Designing a nanobody against ribonuclease VapC

The target is the ribonuclease VapC from Pleomorphomonas. The site spans several helices and neighbouring loops, where hydrophobic side chains lie among charged ones.

Target sequence: MFVDASAIIAMIAGETDGERLAGQLQSAPPSERITSVIAVWEAVAGLHRLTKLPLSAIELKVRSFLATASIEVIPLTLDHLSPALDAFDRYGRHRLPESERNKALNLGDCFHYAAARRAGTGILHKDAGLALTDLPPA

Starting nanobody: QVQLVQSGGGLVQAGGSLRLSCAASVRMSSIIYSGWYRQAPGKQRELVADIMGKFFPTYADSGKGRFTISRDNAKNTVYLQMNRLKPEDTAVYYCHAVRRGEDPEEAWGQGTQVTVSS

Computed backbone of the complex, before any changes:
Amino acid sequence: MFVDASAIIAMIAGETDGERLAGQLQSAPPSERITSVIAVWEAVAGLHRLTKLPLSAIELKVRSFLATASIEVIPLTLDHLSPALDAFDRYGRHRLPESERNKALNLGDCFHYAAARRAGTGILHKDAGLALTDLPPA
Amino acid sequence: QVQLVQSGGGLVQAGGSLRLSCAASVRMSSIIYSGWYRQAPGKQRELVADIMGKFFPTYADSGKGRFTISRDNAKNTVYLQMNRLKPEDTAVYYCHAVRRGEDPEEAWGQGTQVTVSS
Repeated sequence: MFVDASAIIAMIAGETDGERLAGQLQSAPPSERITSVIAVWEAVAGLHRLTKLPLSAIELKVRSFLATASIEVIPLTLDHLSPALDAFDRYGRHRLPESERNKALNLGDCFHYAAARRAGTGILHKDAGLALTDLPPA
Repeated sequence: QVQLVQSGGGLVQAGGSLRLSCAASVRMSSIIYSGWYRQAPGKQRELVADIMGKFFPTYADSGKGRFTISRDNAKNTVYLQMNRLKPEDTAVYYCHAVRRGEDPEEAWGQGTQVTVSS
């Protein structure tokens, strides 16, 4: 199970979907719970926007959550590049009209798509763009 | 506007306990972040404990294992339970909250003195 920043934010901030996402996370074995440093960065930036707290304080909060939830931060490597480029080609901004570009995968999403595909898993998220991909349920 | 009113605190002997309270003027469900900070004379204000949402408290090393942050949504109040107090815990304690919204509103409590005698 790849855990996306949108899910991390929802669980930490206590958004409506946070309890549902926490239940789905708990259904996955701790050894299978993964994320990336890019997802951590996105979660910190998103929580900073919601709270106005210093980035360093938010980083500590996010890292504590990952440790408590047994989520491993995996490296993104050159082996992810071709699958990430394929994700961009299929789901990137250039495939959508301007009014729907919020459903496009960004750079981070493309690499997370690649990581999920290589791990043979889905992504735990609440992102409209990731919901439109061919990834299996998380 | 969010207003935070603090209570609890005062003088306590080393090894004793205090519970600080911070009552919010808005429903606690609208508060995305709550934190307790302290400032000793001549020192910078430092985080003691915080919580986002309901479930994810974080503690500074200075109070880890001794302090507990909690929320009571029915009372619109955030608490800091402080156990096994030490003289170095002597400070003015402030509560902090951030309201969720398009333009997040933050607020600070008035401060309460905690004095721990040896």

Every structure and outcome here is computed rather than measured, with binding judged from the predicted interface. Residues are numbered sequentially along each chain, without an antibody numbering scheme. Each step changes the nanobody and is compared with the current lead, initially the starting design.

1. Problem: Does Y33L + V98A + D103I render the nanobody less effective at binding? Solution: Yes, it is predicted to be far less effective. In the lead, Tyr33 of CDR1 rests against target Leu53, Val98 of CDR3 meets target Thr51, and Asp103 has no lasting partner. The variant yields no reliable complex. Shrinking two contacting side chains may leave gaps, but no single change can be blamed.

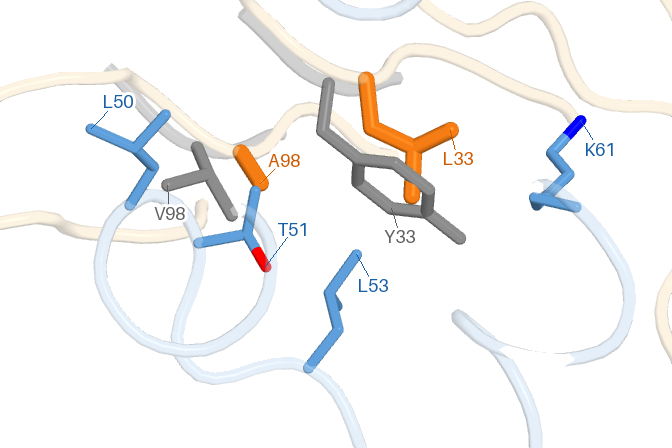
Y33L and V98A near target Leu50, Thr51, Leu53 and Lys61, with old side chains gray, new ones orange and target residues blue. In every panel, a dashed line is a polar contact in that particular model; the text follows the consensus of the predictions, so the two can differ.

2. Problem: Is D50W + F55N bad news for binding? Solution: Yes, predicted binding suffers badly. Both positions are in CDR2, where Asp50 forms a salt bridge with target Lys61 and Phe55 leans on target Glu19. Tryptophan is bulky and cannot pair charges with lysine, which may be why no convincing pose emerges, though F55N could contribute.

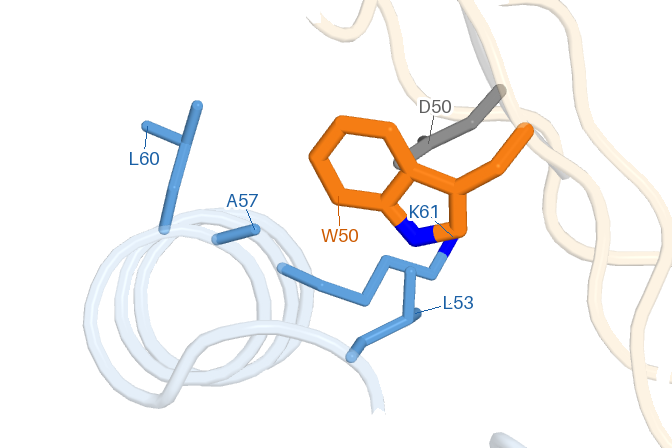
D50W with target Leu53, Ala57, Leu60 and Lys61.

3. Problem: Does F56I + V98A improve binding, or is it a liability? Solution: It is a predicted liability. The lead's Phe56, in CDR2, covers target Met11, Ile12 and Phe65, and makes a backbone hydrogen bond with target Lys61. Both replacements are smaller, so lost packing there or at target Thr51 could explain the uncertain placement of this variant. The lead stands.

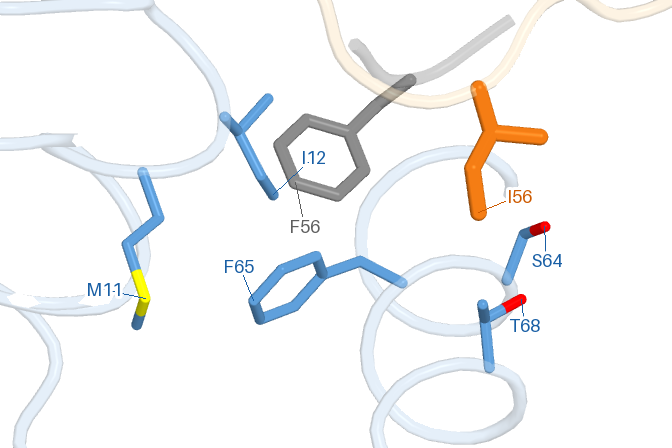
F56I with target Met11, Ile12, Ser64, Phe65 and Thr68.

4. Problem: True or false: D50T + G53V + P104Y makes the nanobody a weaker binder. Solution: True, it is predicted to be much weaker. Threonine gives up the charge that pairs with target Lys61. Valine adds bulk where CDR2's Gly53 grazes target Ile12, Ala13 and Gly14, and tyrosine replaces CDR3's compact Pro104 against target Leu50 and Lys52. With no dependable pose, charge loss and crowding both remain possible causes.

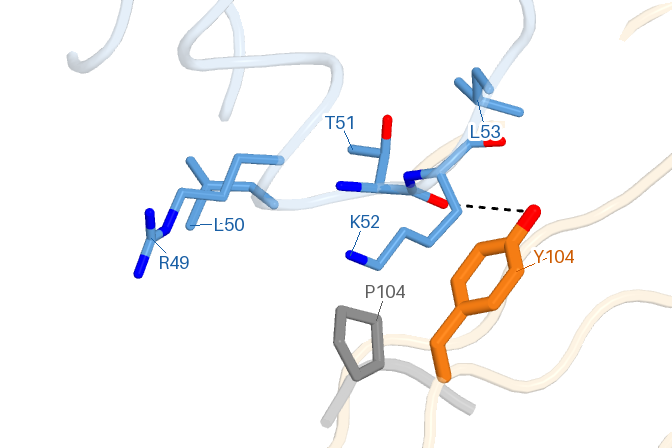
P104Y with target Arg49, Leu50, Thr51, Lys52 and Leu53.

5. Problem: Is complex formation favoured or disfavoured by I32L + Y33N? Solution: Neither; predicted binding is about the same. In CDR1, Leu32 keeps isoleucine's contacts with target Ala13, Leu50 and Thr51, while Asn33 still reaches target Leu53. The nanobody's Met52 also picks up target Ala13. Position 33 apparently does not need its aromatic ring, but without a gain the lead is unchanged.

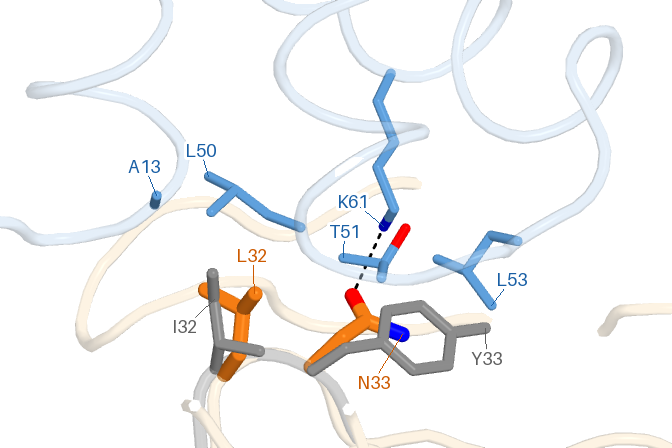
I32L and Y33N with target Ala13, Leu50, Thr51, Leu53 and Lys61.

6. Problem: Does M52Q + V98Q raise binding? Solution: It doesn't; it sharply lowers predicted binding. Met52 of CDR2 nestles against target Ile12, Leu47 and Lys61, and Val98 against target Thr51. Glutamine brings a polar amide to both spots, and burying an amide without hydrogen-bond partners is costly. That is a plausible reading, although the variant's pose is too uncertain to confirm it.

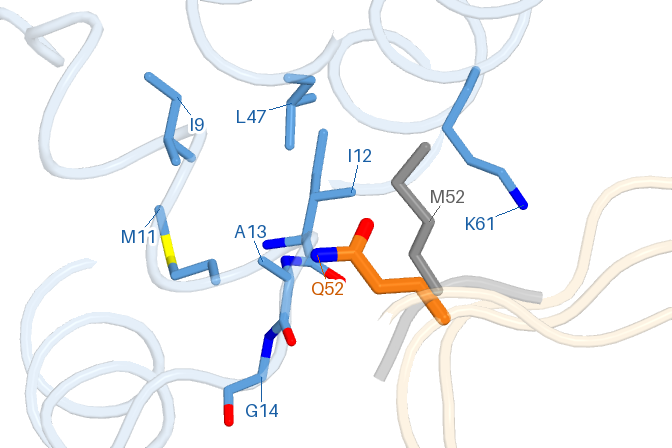
M52Q, with the variant overlaid on the earlier design's pose, near target Ile12, Ala13, Leu47 and Lys61.

7. Problem: Does Y33N + F56L make the nanobody less effective? Solution: No, it is predicted to be about equally effective. Asn33 again holds its contact with target Leu53. Leu56 loses target Met11 but keeps Ile12 and Phe65, and lies against Lys61 with the backbone hydrogen bond intact. An aliphatic side chain seems able to cover this patch. Neither change is carried forward.

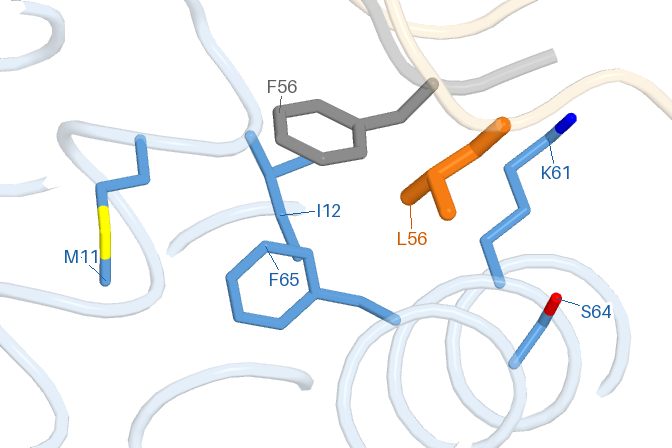
F56L with target Met11, Ile12, Lys61, Ser64 and Phe65.

8. Problem: Is I32V + F55H bad news for binding? Solution: No, the prediction is roughly neutral. The shorter Val32 retains target Ala13 and Thr51 but loses Leu50, while His55 swaps packing against target Glu19 for a hydrogen bond. Elsewhere, the nanobody's Lys54 loses its salt bridge to Glu19, and its Met52 leaves target Leu47. The gain and losses may offset one another, and the lead stays.

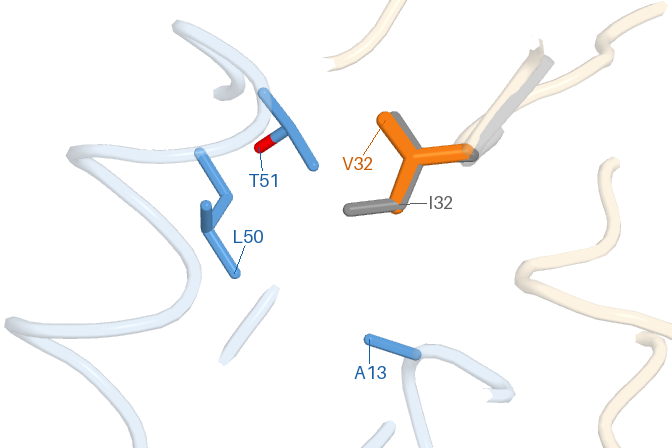
I32V with target Ala13, Leu50 and Thr51.

9. Problem: Does F55L + V98D improve binding, or is it a liability? Solution: It is a major liability in the prediction. Leucine replaces the ring beside target Glu19, and aspartate puts a charge where valine meets target Thr51. No credible complex results. Since position 55 has already tolerated histidine, the cost of burying Asp98 is the likelier explanation, though it is not tested alone.

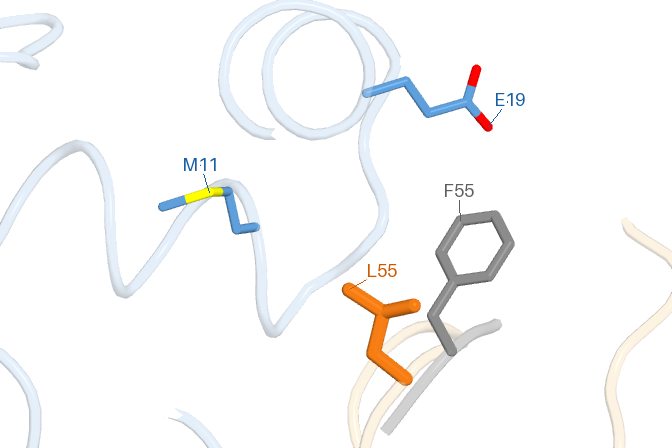
F55L with target Met11 and Glu19.

10. Problem: True or false: V98I makes the nanobody a weaker binder. Solution: False, it is predicted to be stronger. Isoleucine keeps valine's branched shape and adds one carbon, preserving the contact with target Thr51 and extending to Leu53. The nanobody's Met52 slips off target Leu47, yet the design still gains. This lone change suggests that position 98 rewards more hydrophobic reach, consistent with the poorer designs containing alanine, glutamine or aspartate. The V98I variant becomes the current lead.

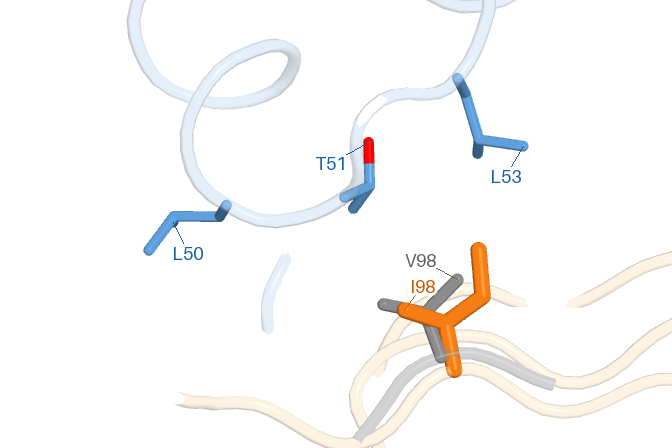
V98I with target Leu50, Thr51 and Leu53.

11. Problem: Is complex formation favoured or disfavoured by D50L + F55V + R100G? Solution: It is strongly disfavoured in the model. Leucine cannot form the salt bridge to target Lys61, and valine shortens the side chain beside target Glu19. Glycine removes the hydrogen bond from CDR3's Arg100 to the backbone of target Ala13. Losing two polar anchors together could explain why the nanobody finds no settled position.

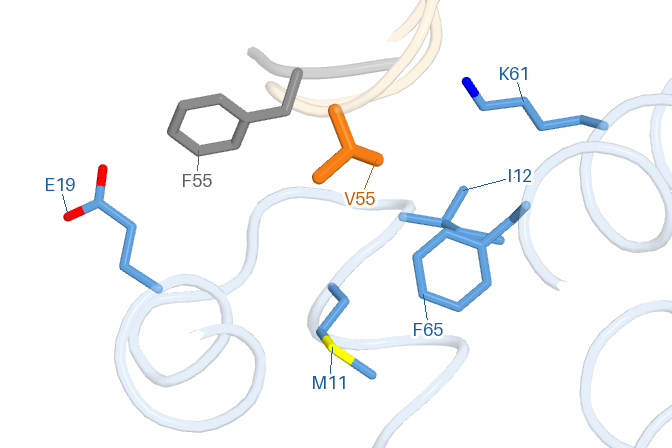
F55V with target Met11, Ile12, Glu19, Lys61 and Phe65.

12. Problem: Does Y33M + G53I + P104Y raise binding? Solution: It doesn't; predicted binding drops steeply. Methionine replaces the tyrosine on target Leu53, while larger residues again displace the nanobody's Gly53 and Pro104. As in step 4, no trustworthy pose appears, this time with Asp50 retained. Crowding near target Ile12 to Gly14, or around Leu50 and Lys52, is a reasonable suspicion, but the two sites are never tested apart.

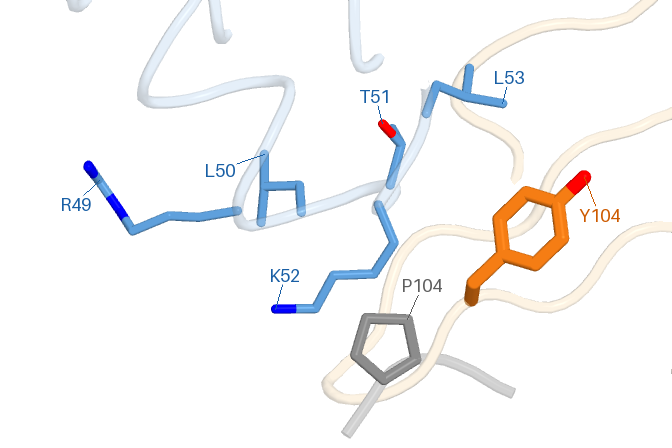
P104Y with target Arg49, Leu50, Thr51, Lys52 and Leu53.

13. Problem: Does I31L + F55D render the nanobody less effective? Solution: No, it is predicted to be more effective. Position 31 in CDR1 has no stable target contact before or after, and Asp55 gives up phenylalanine's contact with target Glu19, as might be expected of two like charges. The nanobody's Met52 regains target Leu47. These contacts do not clearly explain the gain or assign it to either change. Both join V98I in the current lead.

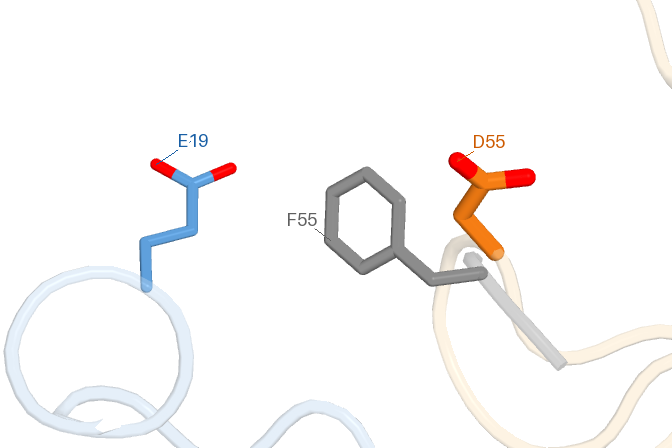
F55D with target Glu19.

14. Problem: Is M52L + F56M + P57I bad news for binding? Solution: No, good news: predicted binding rises. Leu52 keeps target Ile12 and Lys61 but loses Leu47. In the current lead, Phe56 sits against target Lys61, Ser64 and Phe65; Met56 trades Ser64 for Ile12. Position 57 goes from brushing target Lys61 to having no consistent contact. Flexible methionine may fit the hydrophobic patch better, and removing proline may relax CDR2, but their effects cannot be separated. All three changes carry forward.

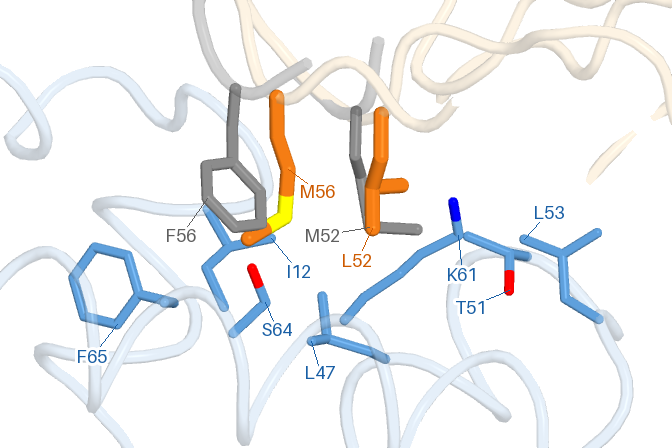
F56M and M52L with target Ile12, Leu47, Lys61, Ser64 and Phe65.

15. Problem: Does M56Y improve binding, or is it a liability? Solution: It is a liability for predicted binding. Tyr56 keeps target Ile12 and Phe65 and hydrogen-bonds to the backbone of Lys61 and Phe65, but no longer packs against Lys61. Farther away, the nanobody's Ile32 and Pro104 both lose target Leu50, and its Arg100 loses the bond to target Ala13. Accommodating tyrosine may shift the whole nanobody, costing more than the new bonds return. Met56 stays.

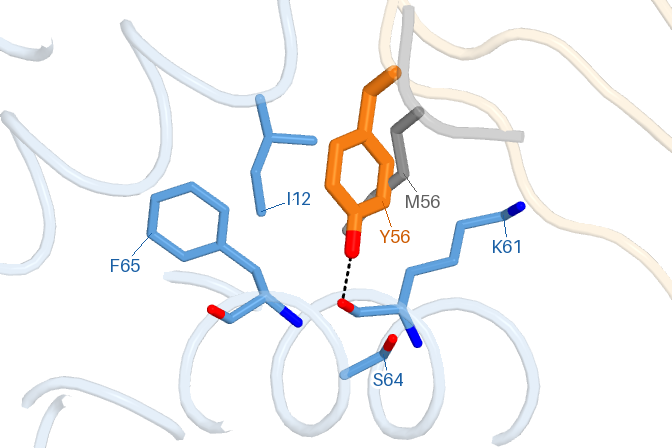
M56Y with target Ile12, Lys61, Ser64 and Phe65.

The best design is the one from step 14, carrying I31L + M52L + F55D + F56M + P57I + V98I. Its interface is modelled with confidence, and it is predicted to bind far better than the start.

Final nanobody: QVQLVQSGGGLVQAGGSLRLSCAASVRMSSLIYSGWYRQAPGKQRELVADILGKDMITYADSGKGRFTISRDNAKNTVYLQMNRLKPEDTAVYYCHAIRRGEDPEEAWGQGTQVTVSS

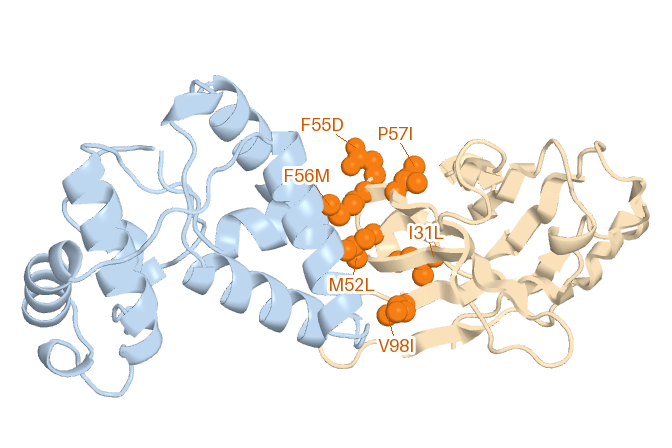
The final complex, with the target pale blue, the nanobody pale orange and side chains that differ from the start shown as orange spheres.

What does this target want? The predictions favour hydrophobic packing in two areas. Nanobody Leu52 and Met56 together cover target Ile12, Lys61 and Phe65, while Ile32, Tyr33, Ile98 and Pro104 cover Ala13 and the stretch from Leu50 to Leu53. Isoleucine at 98 is the one gain traced to a single change. Position 32 tolerates leucine or valine, position 33 tolerates asparagine, and position 55 needs no direct contact.

The favoured design also keeps its polar anchors: Asp50 and Thr58 to target Lys61, Lys54 to target Glu19, and Arg100 to the backbone of target Ala13. The predictions argue against tyrosine in place of Met56. On weaker evidence from combined changes, they also discourage replacing Asp50, putting glutamine at 52, using small or polar residues at 98, and enlarging Gly53 and Pro104 together.